Side-chain replacements in a nanobody against ribonuclease P protein component 4

The target is archaeal ribonuclease P protein component 4: MSKRRKPNWINTIAYERMSILLKQAEEEFLDHPERSDRYVELTRNISTKYNIKLPEYWRGRFCKNCNKFLKPGINLRVRLSNESVISKCLECGEVMKVPYTQEKNKKG

The starting nanobody, numbered sequentially along its chain: DVQLQASGGGSVQAGGSLRLSCVASQNISKKYRQGWYRQVPGSQRERVALIYGKIITYAGSVEGRFTISRDNAKNSIYLQMNNLKPEDSAVYYCRATSSNEYWGQGTQVTVSS

Predicted complex (target, then binder):
């Protein structure tokens, strides 16, 4: 079912490419949102193709519904409650609620 | 299709002030980043100021001297430029962008010593 999984250098290269793309998405966010959104799309394609999870720092930095790059305080509203983190994408309205026990180590 | 009309450029002595205006043909304040960019010959356009939702940002070289504002009732943004310096001389462009990008025509700002 799965292809060969042993060349770990391919996963390392894919991981590095994802990080570069997301850094570019962040850099282009204000001036070229269309490029920023394209970089998010490319990153997700790599993640799916190689079954690679995003780094913790980048989690929640794009909308799973509309693929837009998200910056807290700009197009992402984050609110804390006693039991969870509530995030809202202000581009499409998608809401995500994550319990604190899963979010205790989350940054940014 | 959005059309942008920029105005307010001109010549001024150093230390003076100018106010740029940009009128959009329709209400674009919800989805569009709106801003001012400037260009000197031989260089790329650089962001001077940008407004997007509640967020306002400035280039470091103009922070404290320039103020961007928005009047949604008039479909307009403004750039108040105070304490102008010769290095602020450039063609200034207003811009609106989201999935599409629109530019106004340039307006020349010239600051003499």
């Amino acid at each position: 079912m799965s292809k060969r999984r042993k060349p770990n250098w391919i996963n390392t290269i894919a991981y590095e490419r994802m990080s570069i793309l997301l850094k570019q998405a962040e850099e282009e966010f204000l001036d070229h949102p269309e490029r920023s959104d394209r970089y998010v799309e490319l990153t997700r394609n790599i993640s799916t193709k190689y079954n690679i999870k995003l780094p913790e720092y980048w989690r929640g930095r794009f909308c799973k519904n509309c693929n837009k790059f998200l910056k807290p305080g700009i197009n992402l509203r984050v609110r804390l409650s006693n039991e969870s983190v509530i995030s809202k994408c202000l581009e499409c309205g998608e809401v995500m609620k994550v319990p604190y026990t899963q979010e205790k180590n989350k940054k940014g | 299709d959005v059309q942008l009309q920029a105005s307010g450029g001109g010549s001024v002595q150093a230390g003076g002030s100018l106010r740029l205006s940009c009128v959009a043909s329709q209400n674009i304040s919800k989805k569009y980043r709106q801003g001012w960019y400037r260009q000197v010959p031989g260089s790329q356009r650089e962001r001077v100021a940008l407004i997007y939702g509640k967020i306002i940002t400035y280039a470091g070289s103009v922070e404290g001297r320039f103020t961007i504002s928005r009047d949604n009732a008039k479909n307009s943004i403004y750039l108040q430029m105070n304490n102008l310096k010769p290095e602020d001389s450039a063609v200034y462009y207003c811009r609106a962008t989201s999935s599409n990008e629109y530019w106004g025509q340039g307006t020349q700002v010239t600051v003499s010593s």

All structures and binding effects here are computed predictions, and experiments might show something different.

The first variant carries I55→F in CDR2, where the isoleucine rests against the target's G73 and I74. Once this replacement is introduced, the nanobody is predicted to bind much more tightly. The phenylalanine keeps target I74 and trades G73 for the helical L30, so its ring probably helps by bridging hydrophobic side chains from a loop and a helix. This becomes the running best.

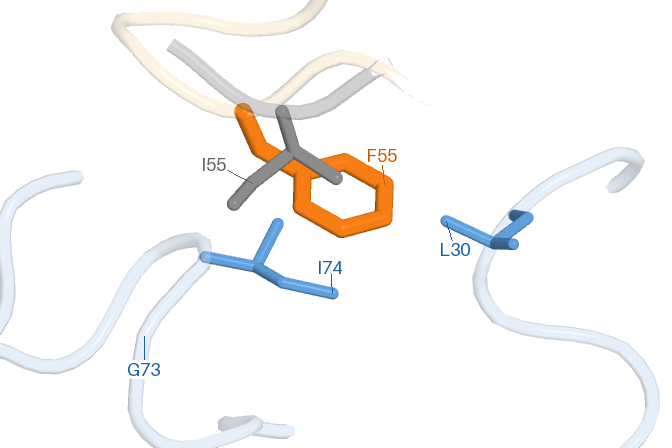
I55→F beside target L30, G73 and I74, with the old side chain gray, the new one orange and target residues blue. In every panel, a dashed line is a polar contact in that particular model; some don't hold up in repeat predictions, and the text doesn't count them.

Next, R33→T in CDR1 comes with N100→T in CDR3. The arginine hydrogen-bonds to the backbone of target F29 and L30 and lies against both and P33; the asparagine has no lasting contact. The predicted consequence is far worse binding. The complex cannot be placed reliably, though threonine is plausibly too short to do the arginine's work. Neither replacement is kept.

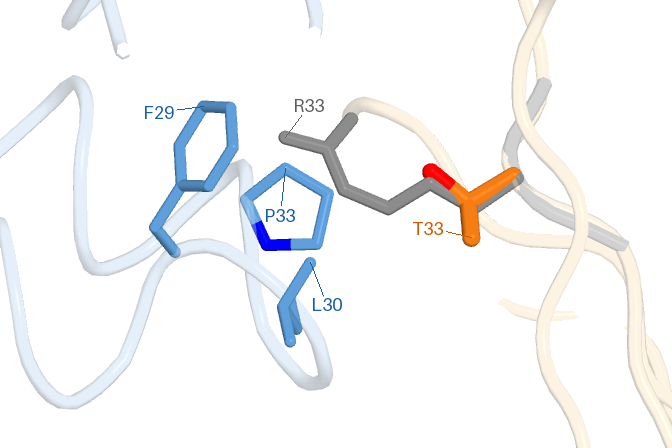
R33→T laid onto the earlier design's pose, with target F29, L30 and P33.

Y52→L in CDR2 is paired with S99→P in CDR3. The tyrosine meets target I74 and N75 and hydrogen-bonds to E91, while the serine grazes target E34. Upon these replacements, the complex is expected to form much less readily. Leucine only brushes target I74, proline stays marginal, and binder R33 loses target L30. The missing ring and hydroxyl are the likely cause, although proline could also distort CDR3. Both are dropped.

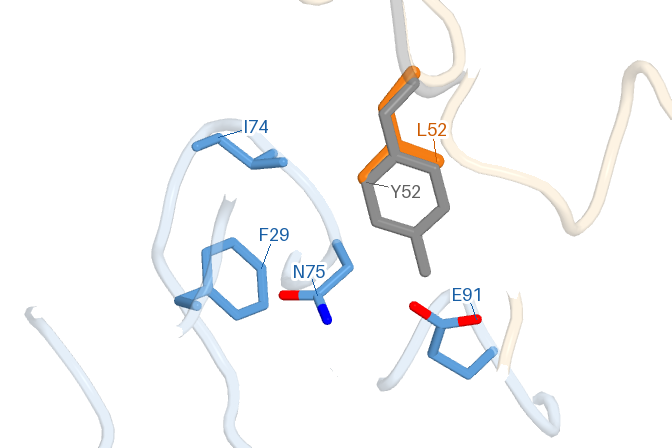
Y52→L with target F29, I74, N75 and E91.

K54→E reverses the charge of a CDR2 residue with no regular partner on the target. Predicted affinity is essentially unaltered. The glutamate finds no partner either, which presumably explains the indifference, and the running best keeps its lysine.

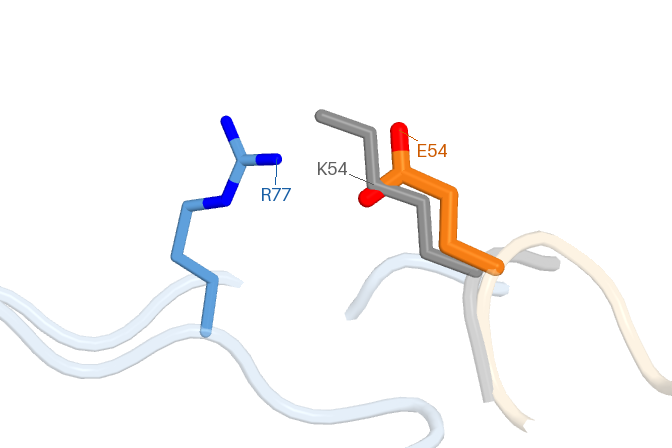
K54→E with target R77.

F55→I, at the ring spanning target L30 and I74, is tried with S99→N, at the fringe of target E34. What the pair does, basically, is reduce predicted binding sharply. Isoleucine holds only target I74, asparagine remains peripheral, and binder R33 no longer leans on target F29. Losing the aromatic bridge seems the likelier cause. The pair is discarded.

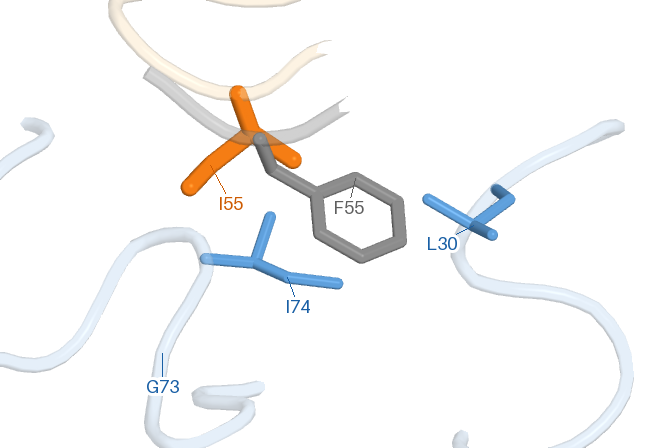
F55→I with target L30, G73 and I74.

R33→K and L50→I alter the arginine that grips the backbone of target F29 and L30 and a CDR2 leucine that sits against target L30. Under these replacements, the modelled interface becomes much weaker, and neither is kept. No dependable arrangement emerges. Lysine retains the charge without the branched hydrogen-bonding head, and isoleucine branches closer to the backbone, so either could spoil the fit.

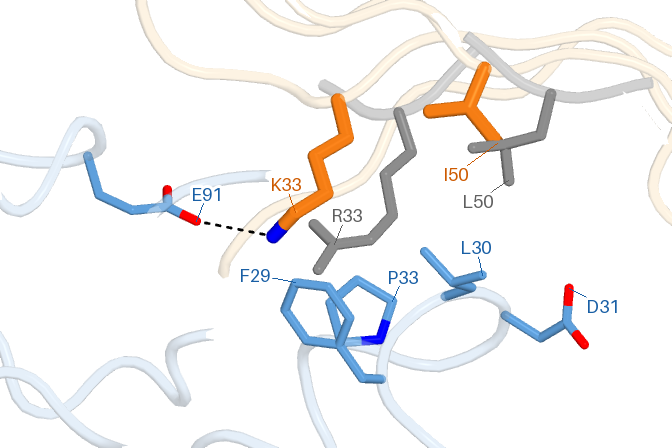
R33→K and L50→I with target F29, L30, D31, P33 and E91.

R33→G changes that same backbone-binding arginine, and S99→Y the serine skimming target E34. Once both are introduced, the nanobody is predicted to be a far weaker binder. Its position on the target is uncertain, but glycine has no side chain to offer, and tyrosine apparently cannot compensate. The running best stands.

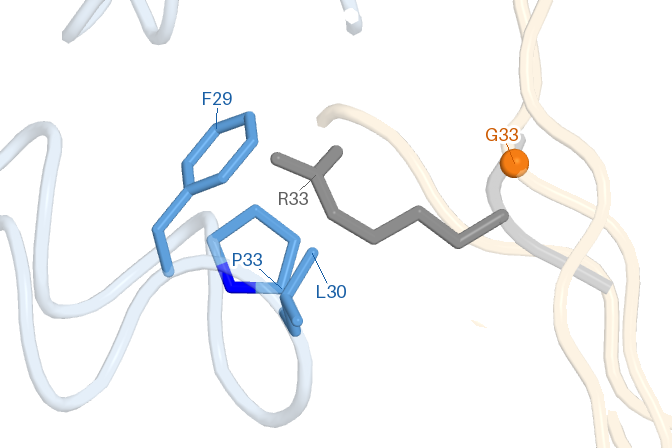
R33→G with target F29, L30 and P33.

G53→L, at a CDR2 position without a stable contact, comes with S99→K, again at the edge of target E34. Here the computed consequence is improved binding. Leucine settles against target N75, while lysine still only grazes E34. Binder K31 now meets target E91 and hydrogen-bonds to its backbone, and binder Y52 gains target F29, though binder R33 eases off target L30. Wider coverage of the target's loops may explain the gain, but neither replacement is isolated. Both enter the running best.

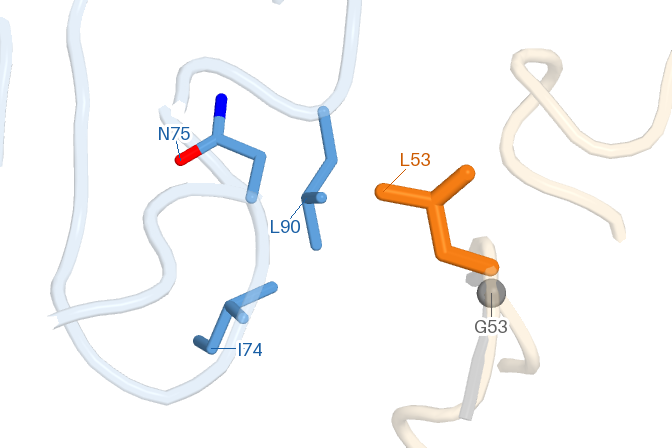
G53→L with target I74, N75 and L90.

R33→L is tested alone, where the arginine bonds to the backbone of target F29 and L30 and touches P33. Upon this replacement, the complex is predicted to form far less readily. Leucine touches target L30 but cannot make those hydrogen bonds, and binder R47 and Y52 also lose contacts. The position seems to need arginine's reach and hydrogen-bond donors together, and R33 stays.

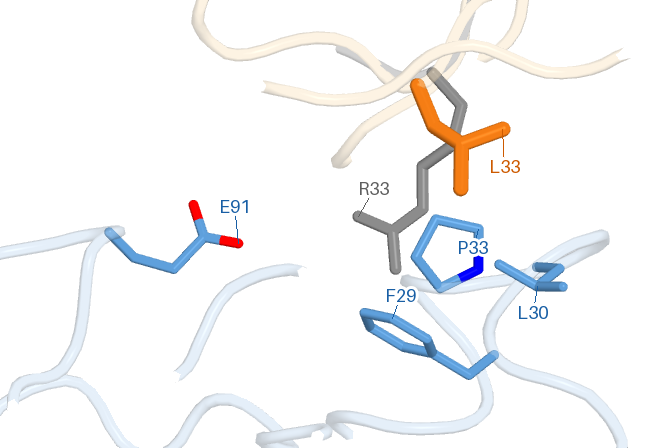
R33→L with target F29, L30, P33 and E91.

F55→L changes the bridge between target L30 and I74, and R95→I a CDR3 arginine hydrogen-bonded to the backbone of target D31. Predicted affinity is severely compromised, and the variant is set aside. There is no trustworthy geometry to inspect. Isoleucine's side chain cannot supply that hydrogen bond and leucine is smaller than the ring, so both may contribute.

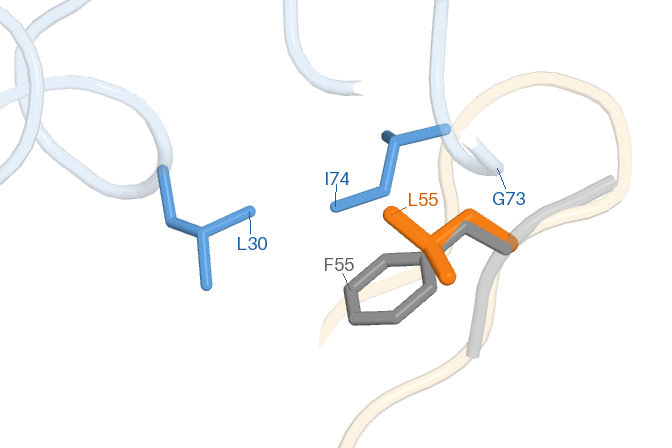
F55→L laid onto the earlier design's pose, with target L30, G73 and I74.

L53→Y and F55→K replace the leucine on target N75 and the phenylalanine on target L30 and I74. What they do is reduce predicted binding. Tyrosine spreads across target I74, N75, L90 and E91 and hydrogen-bonds to the L90 backbone, whereas lysine retains only I74. Putting a charge in place of the hydrophobic bridge probably costs more than the tyrosine returns. Neither is carried forward.

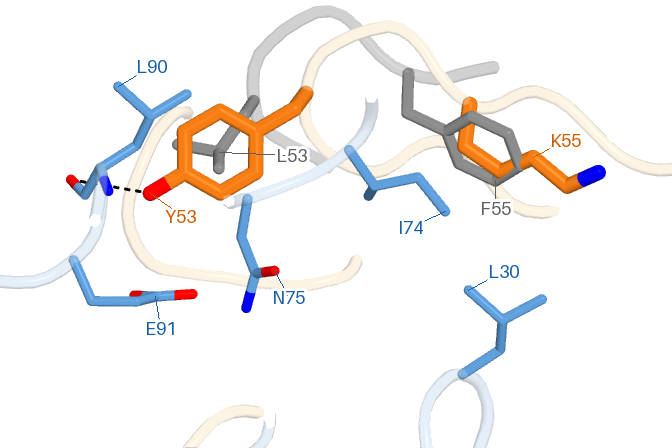
L53→Y and F55→K with target L30, I74, N75, L90 and E91.

L50→A shortens the leucine lying against target L30. Under this replacement, the interface is expected to become much weaker. Alanine falls short of the target, and although binder R33 regains its nonpolar contact with target L30, binder K31 loses target E91 and binder Y52 its hydrogen bond to target N75. The leucine may therefore help seat the wider interface, and it is retained.

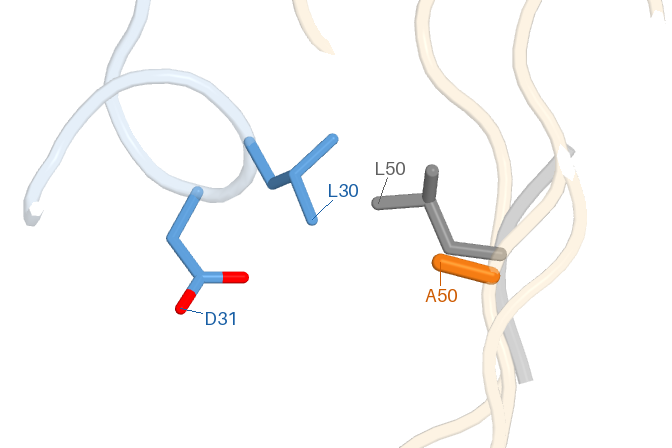
L50→A with target L30 and D31.

F55→I now comes by itself, at the ring contacting target L30 and I74. Once it is introduced, the nanobody is predicted to bind much more weakly. Isoleucine keeps target I74 and loses L30, which supports the idea that spanning both is what matters. The running best keeps F55.

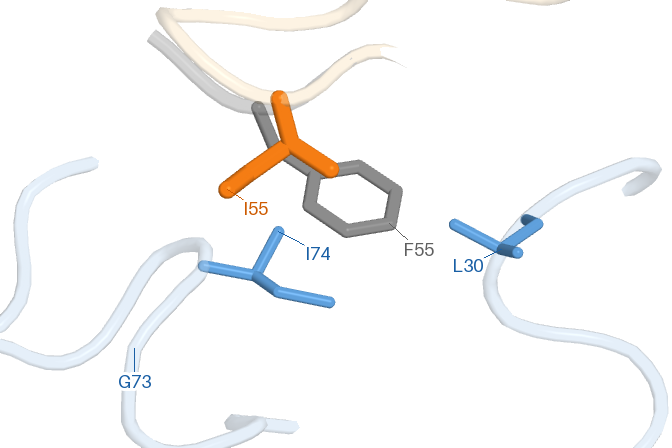
F55→I with target L30, G73 and I74.

K30→N changes a CDR1 residue with no persistent contact, and S98→R a CDR3 serine that brushes target P33 and E34. The predicted result is better binding. Asparagine stays clear of the target, while arginine forms a salt bridge with target E91 despite the nearby positive charge of target K68. Binder L53 also reaches target L90. The salt bridge is a plausible reason, though S98→R is not tested alone. Both join the running best.

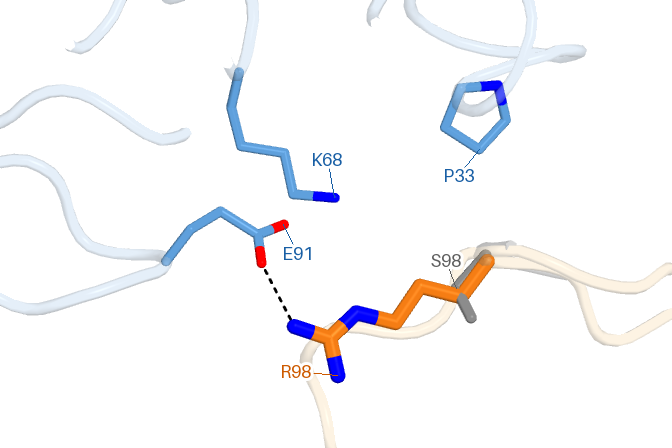
S98→R with target P33, K68 and E91.

K54→E, still away from the contact surface, is combined with T97→L in CDR3, where threonine rests on target P33. Upon these replacements, the complex is expected to form about as readily. Glutamate remains unengaged and leucine keeps target P33. Binder R33 exchanges a salt bridge with target E91 for a hydrogen bond to the L30 backbone, binder R47 touches target L30, and binder R98 is no longer near target K68. These shifts may cancel, and the running best is unchanged.

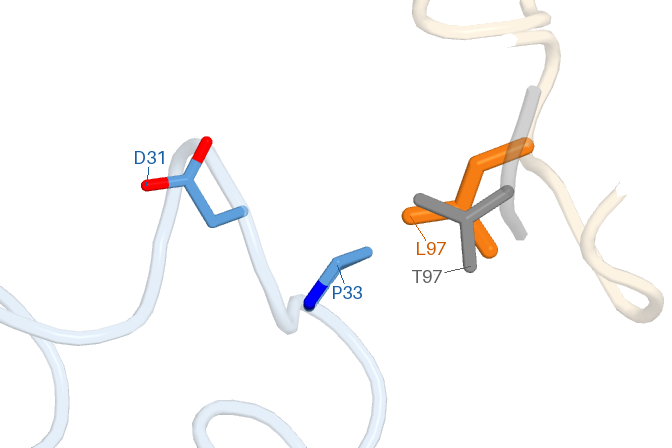
T97→L with target D31 and P33.

I28→L, at a CDR1 position with no consistent contact, is tried with T97→L, again at the threonine on target P33. Computed affinity is about unaltered. Binder L28 makes no stable contact, L97 keeps target P33, and the same shifts recur around binder R33, R47 and R98. Position 97 apparently accepts either side chain, and neither replacement is adopted.

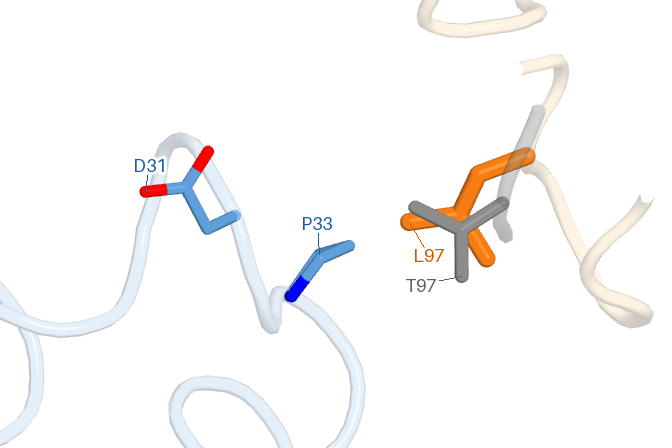
T97→L with target D31 and P33.

The overall best carries K30→N, G53→L, I55→F, S98→R and S99→K. It is predicted to bind far better than the starting nanobody, with a confidently modelled interface.

Its sequence: DVQLQASGGGSVQAGGSLRLSCVASQNISNKYRQGWYRQVPGSQRERVALIYLKFITYAGSVEGRFTISRDNAKNSIYLQMNNLKPEDSAVYYCRATRKNEYWGQGTQVTVSS

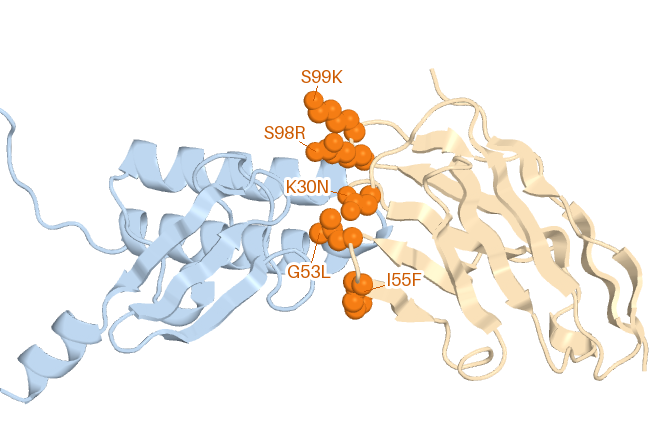
The whole final complex, with the target pale blue, the binder pale orange and side chains that differ from the start as orange spheres.

The predictions favor a binder that holds the target's helical stretch at F29, L30, D31 and P33 together with its loops at I74, N75, L90 and E91. On the binder, that means an aromatic ring at 55 to span target L30 and I74, a full-sized leucine at 50 against target L30, and arginine at 33 to hydrogen-bond to the helical backbone. Tyrosine at 52 and arginine at 95 also look important, although each is changed only in a pair. Framework Y37 and R47 provide polar partners for target D31 and remain untested.

Around that core, the predictions favor leucine at binder position 53, against target N75 and L90, and arginine at 98, facing target E91, with the caveat that each arrives with another replacement. Binder positions 28, 54 and 97 tolerate what is tried there. What the predictions disfavor is trimming L50, exchanging the ring at 52 or 55 for a nonaromatic side chain, or giving up R33, where a hydrophobic contact appears to be a poor substitute for hydrogen bonding to the target's backbone.